The target is large ribosomal subunit protein bL25 from Synergistota, possibly a single domain of it.

Target sequence: MALSAKISMKKREGTGKEVSRKIRKEGYIPGVFYGPELEEAIPVMVDAKALRPFANSAHWETIRIECQFEDGMEAECLMKEIQRDPLTGEILHVDFLKLVKGHKVIVNVPIDVVGKDVCVGVKQGGVLEVLMHEIEMEVLPREIPEAVVVDVSKLGIDDVIHIKDLKLPESAVVDQDPNAAVVMVSSARVAVEEEGEEGEEQEVEVIGKGKKKEEE

Starting minibinder sequence: SNMNPEQEKVMRARIEEFLKEVSKAVEPSPSPILHQLVGGPKIRINAKIKGDDIEIAQGSALNLVSQLQGRNVSPEVRQVADKAERLLKQ

Every structure and binding outcome described here is a computational prediction, not a measurement.

The first mutant is R44N/K48N, in helix 2 of the binder. Both original residues form salt bridges with target E81 and D95. R44 also packs on target Y34 and D95 and hydrogen-bonds to Y34, while K48 lies against target V32 and H93 and hydrogen-bonds to Q83. Compared with the template, meaning the best design so far, the predicted outcome is a large loss. N44 packs on target V32 and Y34 and hydrogen-bonds to D95, but N48 only grazes H93. Short, neutral amides probably cannot replace long cations at this acidic patch. We keep the starting design as the template.

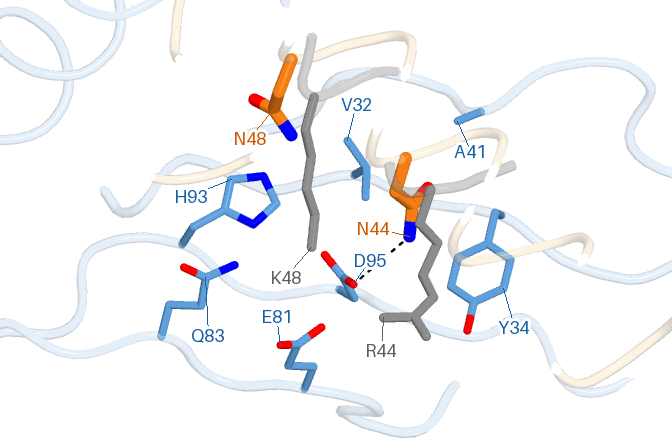
R44N/K48N near target Y34, E81, H93 and D95, with old side chains in gray, new ones in orange and target residues in blue. Throughout, dashed lines are the polar contacts of just the one model drawn; the text counts only contacts that most of the models share.

Next is R44K/G51E. R44 contacts target Y34, E81 and D95, and the backbone of binder G51 hydrogen-bonds to target R12. With these mutations, the binder's predicted hold loosens sharply, and no reliable pose emerges. Lysine keeps the charge but lacks arginine's flat, hydrogen-bonding guanidinium group, and glutamate adds bulk where the backbone approaches the target. Either could be responsible.

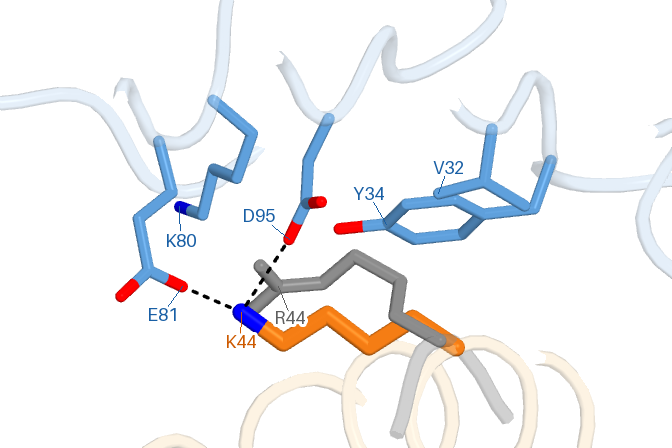
R44K with target V32, Y34, K80, E81 and D95.

D52I changes the binder loop between helices 2 and 3, where D52 makes a salt bridge with target R12 and hydrogen bonds with S20 and H93. For this binder, the mutation is predicted to hinder binding severely. The mutant cannot be placed on the target with confidence. A bulky, branched, nonpolar side chain may fit poorly in this polar turn.

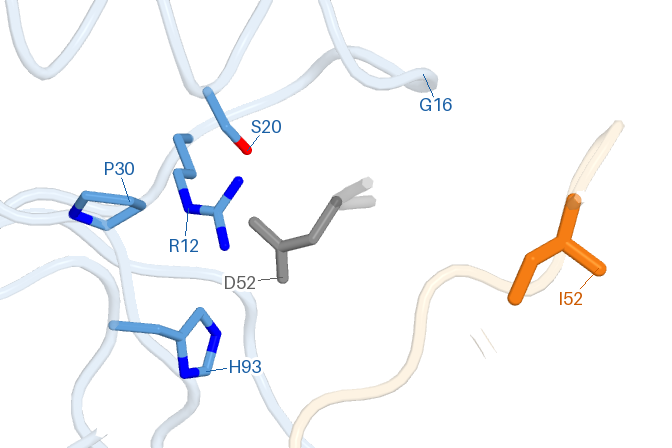
D52I, overlaid on the template's pose, near target R12, S20 and H93.

In L37G/I56V, binder L37 of helix 2 only brushes target I106 and E136, while I56 of helix 3 packs on target H93 and hydrogen-bonds through its backbone to Q83. Relative to the template, predicted binding deteriorates greatly, and the pose becomes uncertain. Glycine may destabilize the helix, and valine offers less packing surface, but the pair does not tell us which matters.

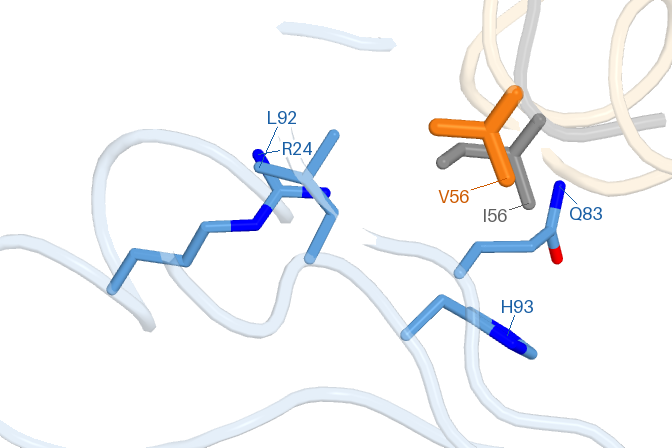
I56V, overlaid on the template's pose, near target Q83, L92 and H93.

D52E lengthens by one methylene the binder aspartate that contacts target R12, S20 and H93. Binding after this mutation is predicted to be much weaker, with no dependable pose. Keeping the negative charge is not enough, which suggests that the turn has little room for a longer side chain.

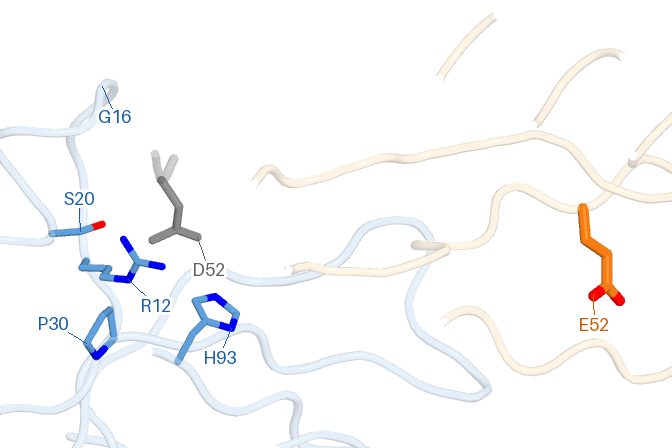
D52E, overlaid on the template's pose, beside target R12, S20 and H93.

I33Q/D52Q changes that same aspartate along with binder I33, which sits in helix 2 and packs on target I106, E138 and D175. With the pair in place, predicted binding falls steeply and the model finds no convincing complex. Q52 is about as long as glutamate and may be similarly crowded, while Q33 replaces a hydrophobic contact with a polar group. We cannot separate their effects.

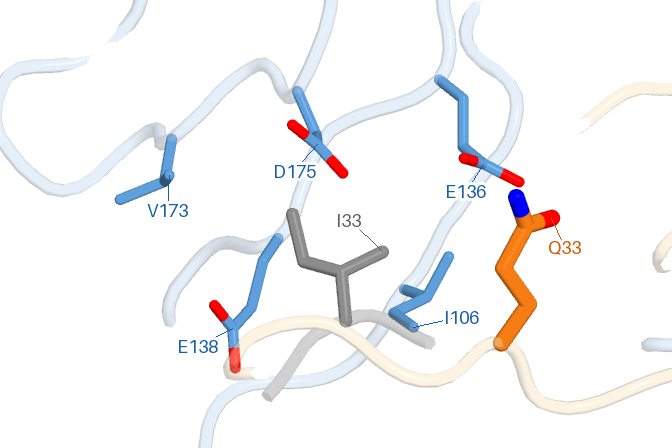
I33Q, overlaid on the template's pose, near target I106, E138 and D175.

S60K replaces a serine in binder helix 3 that hydrogen-bonds to target E81 and Q83. The predicted outcome against the template is a heavy loss, with no trustworthy pose. Lysine might seem a natural partner for E81, but binder R44 and K48 already pair with that residue. Another long cation probably crowds the site and gives up the serine's close hydrogen bonds.

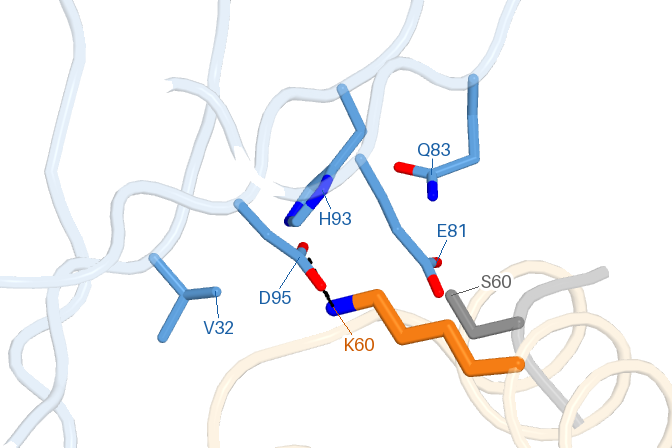
S60K with target E81, Q83, H93 and D95.

I33H/L37T alters neighboring turns of binder helix 2, where I33 rests on target I106, E138 and D175 and L37 lightly touches I106 and E136. The computed hold on the target loosens greatly, and the binder's position is unresolved. Both replacements are more polar, so they may spoil the nonpolar face presented to target I106. Threonine is also a poorer helix former than leucine.

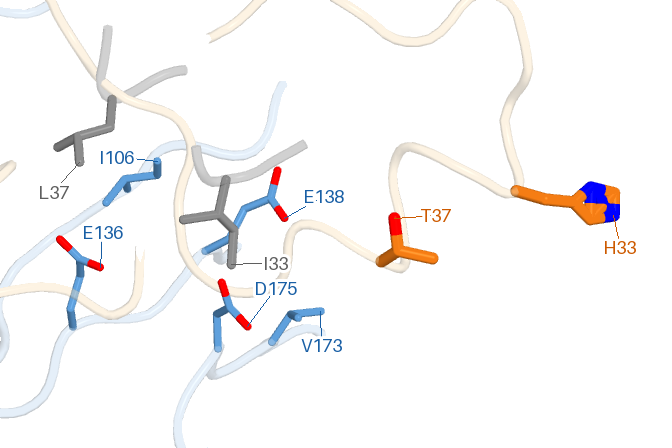
I33H/L37T, overlaid on the template's pose, near target I106, E136 and E138.

Consider K48R/D53A. Binder K48 bridges target E81 and D95, while loop residue D53 packs on target K17 and forms a salt bridge with R21. The pair is predicted to hinder binding badly, leaving no credible pose. Arginine may be too broad for the lysine's place, and alanine removes an acid facing a basic target helix. Neither explanation is tested alone here.

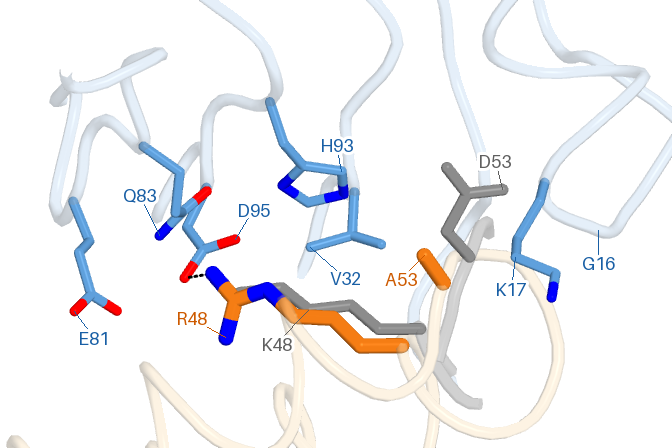
K48R/D53A with target K17, E81, Q83, H93 and D95.

K48M changes only the lysine, which packs on target V32 and H93 and makes polar contacts with E81, Q83 and D95. Relative to the template, modelled binding deteriorates sharply. M48 makes only glancing contact with target Q83, H93 and D95, and binder I33, Q36 and G51 lose contacts too. Because methionine is similar in size but uncharged, the result points to the importance of lysine's ammonium group.

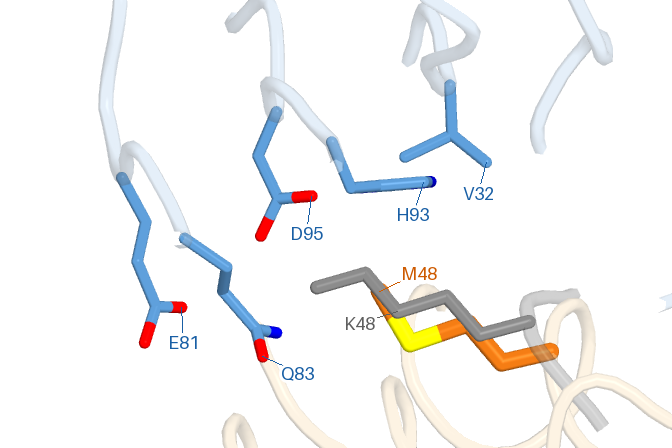
K48M among target V32, E81, Q83, H93 and D95.

In N2D/N63H, binder N2 near the amino terminus hydrogen-bonds to target R21, and N63 in helix 3 hydrogen-bonds to target E81. Predicted binding afterward is far weaker. Neither new residue keeps a steady contact, the pose shifts, and binder I33, I43 and K48 lose interactions. The histidine ring may fit poorly beside target E81, although D2 could also contribute.

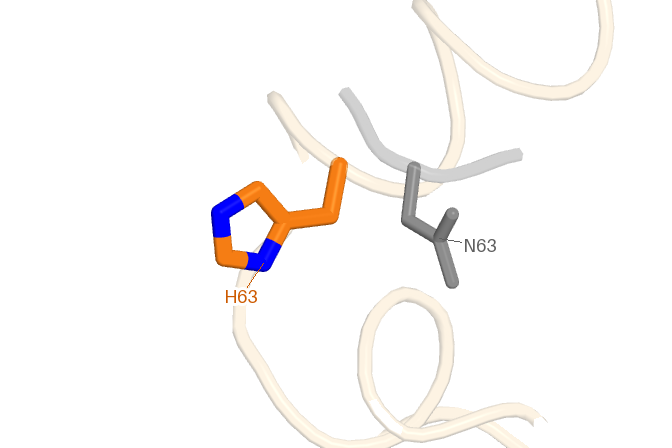
N63H, with the old binder overlaid on the new pose and no target residue close enough to be drawn.

N2L puts leucine in place of the binder asparagine that hydrogen-bonds to target R21. With it in place, predicted binding rises. L2 has no persistent target contact, and binder D52 loses its hydrogen bond to target S20, so the contacts do not explain the gain. The N2 hydrogen bond does appear dispensable. This mutant becomes the template.

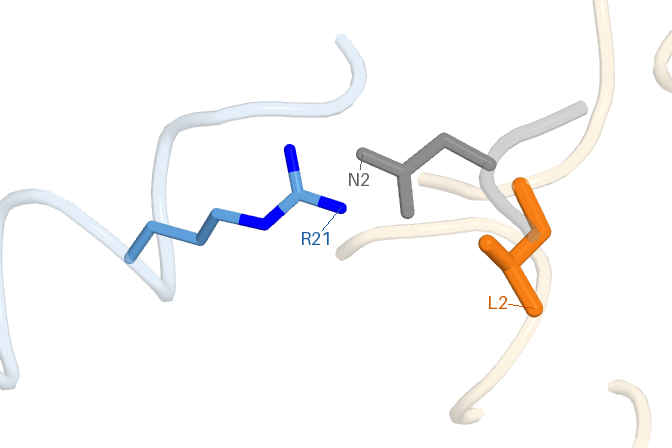
N2L with target R21.

R44D reverses the charge of the binder arginine, which in this template packs on target Y34 and D95 and forms salt bridges with E81 and D95. The predicted outcome is a large loss. D44 still packs on Y34, but its carboxylate now lies close to both target acids. Attraction has probably become repulsion, and the remaining aromatic contact does not compensate.

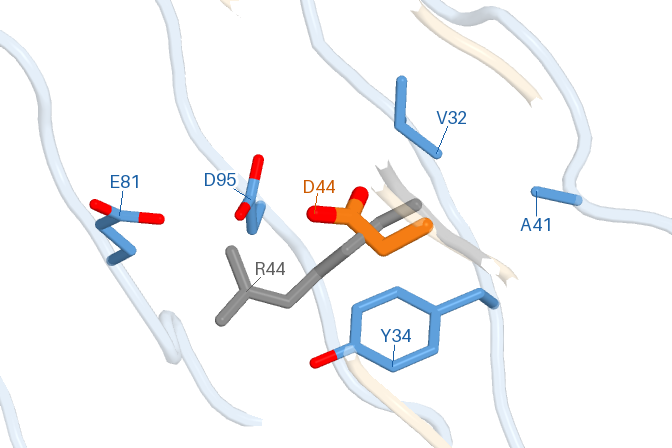
R44D near target Y34, E81 and D95.

D53E extends a binder loop aspartate that now packs on target K17. The predicted hold loosens dramatically, and no pose can be assigned with confidence. Since the charge is unchanged, the likely difficulty is the added length or a change in the loop's preferred shape.

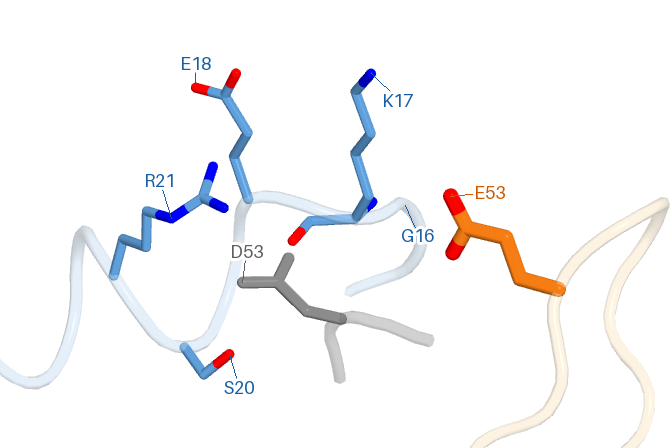
D53E, overlaid on the template's pose, near target K17, S20 and R21.

E8Q/I33A changes two separate regions of the binder. E8 in helix 1 forms a salt bridge with target K17, and I33 packs on target I106, E138, V173 and D175. Together the mutations are predicted to hinder binding greatly. The pose shifts, with Q8 only skimming K17 and A33 only skimming I106. The lost charge pair and the lost packing are both plausible causes.

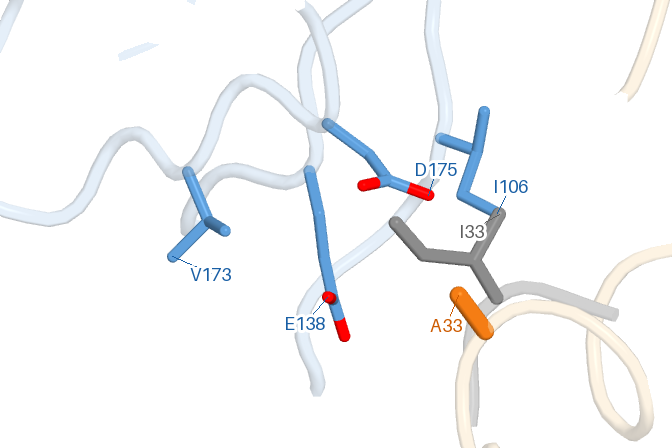
I33A with target I106, E138, V173 and D175.

Now take Q36H/D52G. Binder Q36 in helix 2 packs on target V105 and I106 and hydrogen-bonds to E138 and to the backbone of K104 and I106. Binder D52 pairs with target R12 and hydrogen-bonds to H93. Relative to the template, predicted binding improves. H36 gives up the backbone hydrogen bonds but keeps the one to E138, and packs on V105, I106 and E138. G52 has only faint contact with target G16 and K17.

The ring may suit this partly nonpolar surface, and glycine may let the loop settle closer, but neither mutation can take the credit alone. Notice that the salt bridge to target R12 is not essential in this setting, which supports the idea that I52, E52 and Q52 suffer from their shape. Both mutations join N2L in the template.

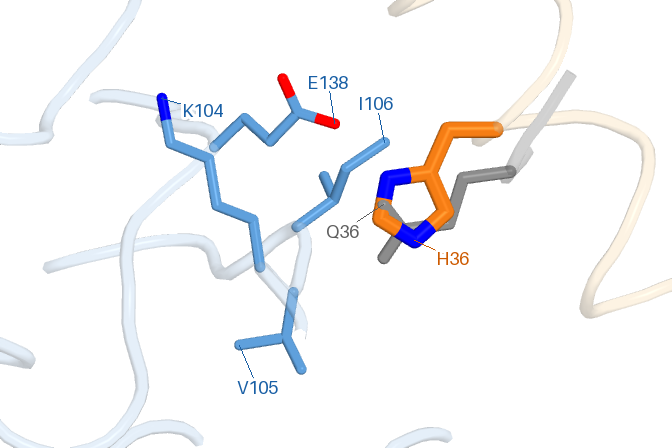
Q36H with target K104, V105, I106 and E138.

S60R replaces the binder serine that still hydrogen-bonds to target E81 and Q83. Binding afterward is predicted to be much weaker, and there is no reliable pose. As with lysine here, a long cation probably cannot fit where a small hydroxyl group does, despite the acid nearby.

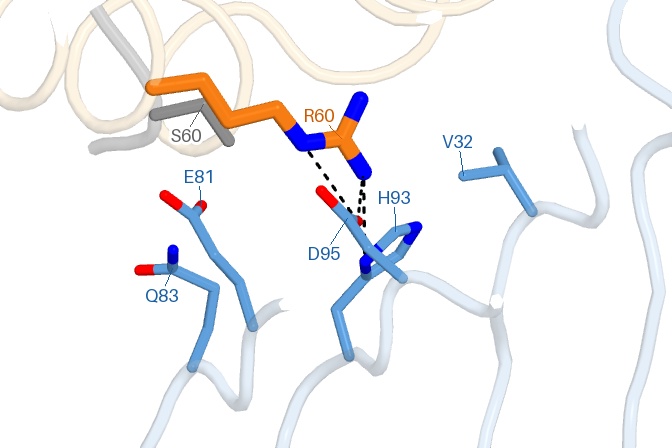
S60R near target E81, Q83, H93 and D95.

In D53E/L87E, binder D53 hydrogen-bonds to target S20 in the current template, while L87 in helix 4 has no lasting target contact. With these mutations in place, predicted binding falls a long way and the pose is again uncertain. D53E alone has a similar effect in the previous template, so it may suffice as an explanation. We learn little about L87E.

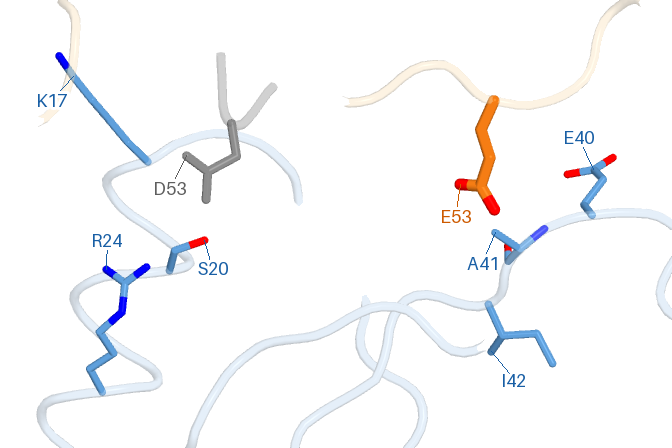
D53E, overlaid on the template's pose, with target K17, S20 and R24.

The best design overall is N2L/Q36H/D52G. Its modelled interface is confident, and it is predicted to bind far better than the starting design.

Final sequence: SLMNPEQEKVMRARIEEFLKEVSKAVEPSPSPILHHLVGGPKIRINAKIKGGDIEIAQGSALNLVSQLQGRNVSPEVRQVADKAERLLKQ

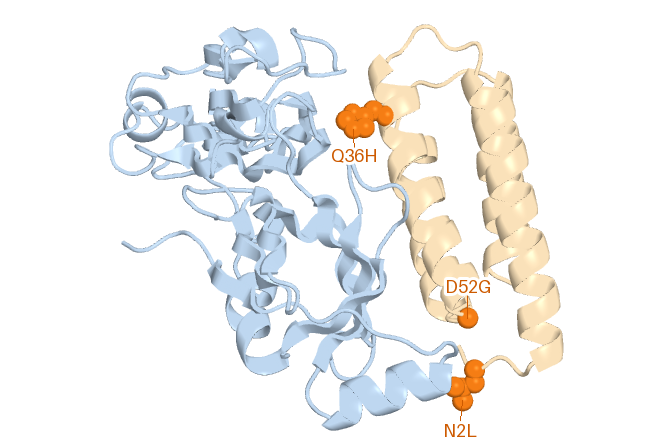
The final complex, with the target in pale blue, the binder in pale orange and the side chains that differ from the start as orange spheres.

The predictions favor a binder that meets the target's acidic E81 and D95 with arginine at position 44 and lysine at 48, with R44 also lying against target Y34. Beside them, they favor a small hydrogen-bonding residue, S60, facing target E81 and Q83. Binder N63 and I56 complete this region, contacting target E81 and Q83/H93 respectively, although each is changed only as part of a pair. Avoid an acid at 44, a neutral residue at 48 and a long cation at 60.

At the target surface around V105, I106, E138 and V173, the favored design keeps hydrophobic I33 and L37 and adds H36, which both packs and hydrogen-bonds. Mutants with smaller or more polar residues at 33 or 37 all fare poorly, though the evidence again comes from paired mutations.

Near target G16, K17 and S20, the predictions favor a compact binder turn: G51 making a backbone hydrogen bond to G16, glycine or aspartate at 52, and D53 hydrogen-bonding to S20. Binder E8 supplies an acid for target K17, and leucine is preferred to asparagine at binder position 2 for reasons the contacts do not reveal. Avoid longer or branched side chains in the turn, even when they preserve the charge.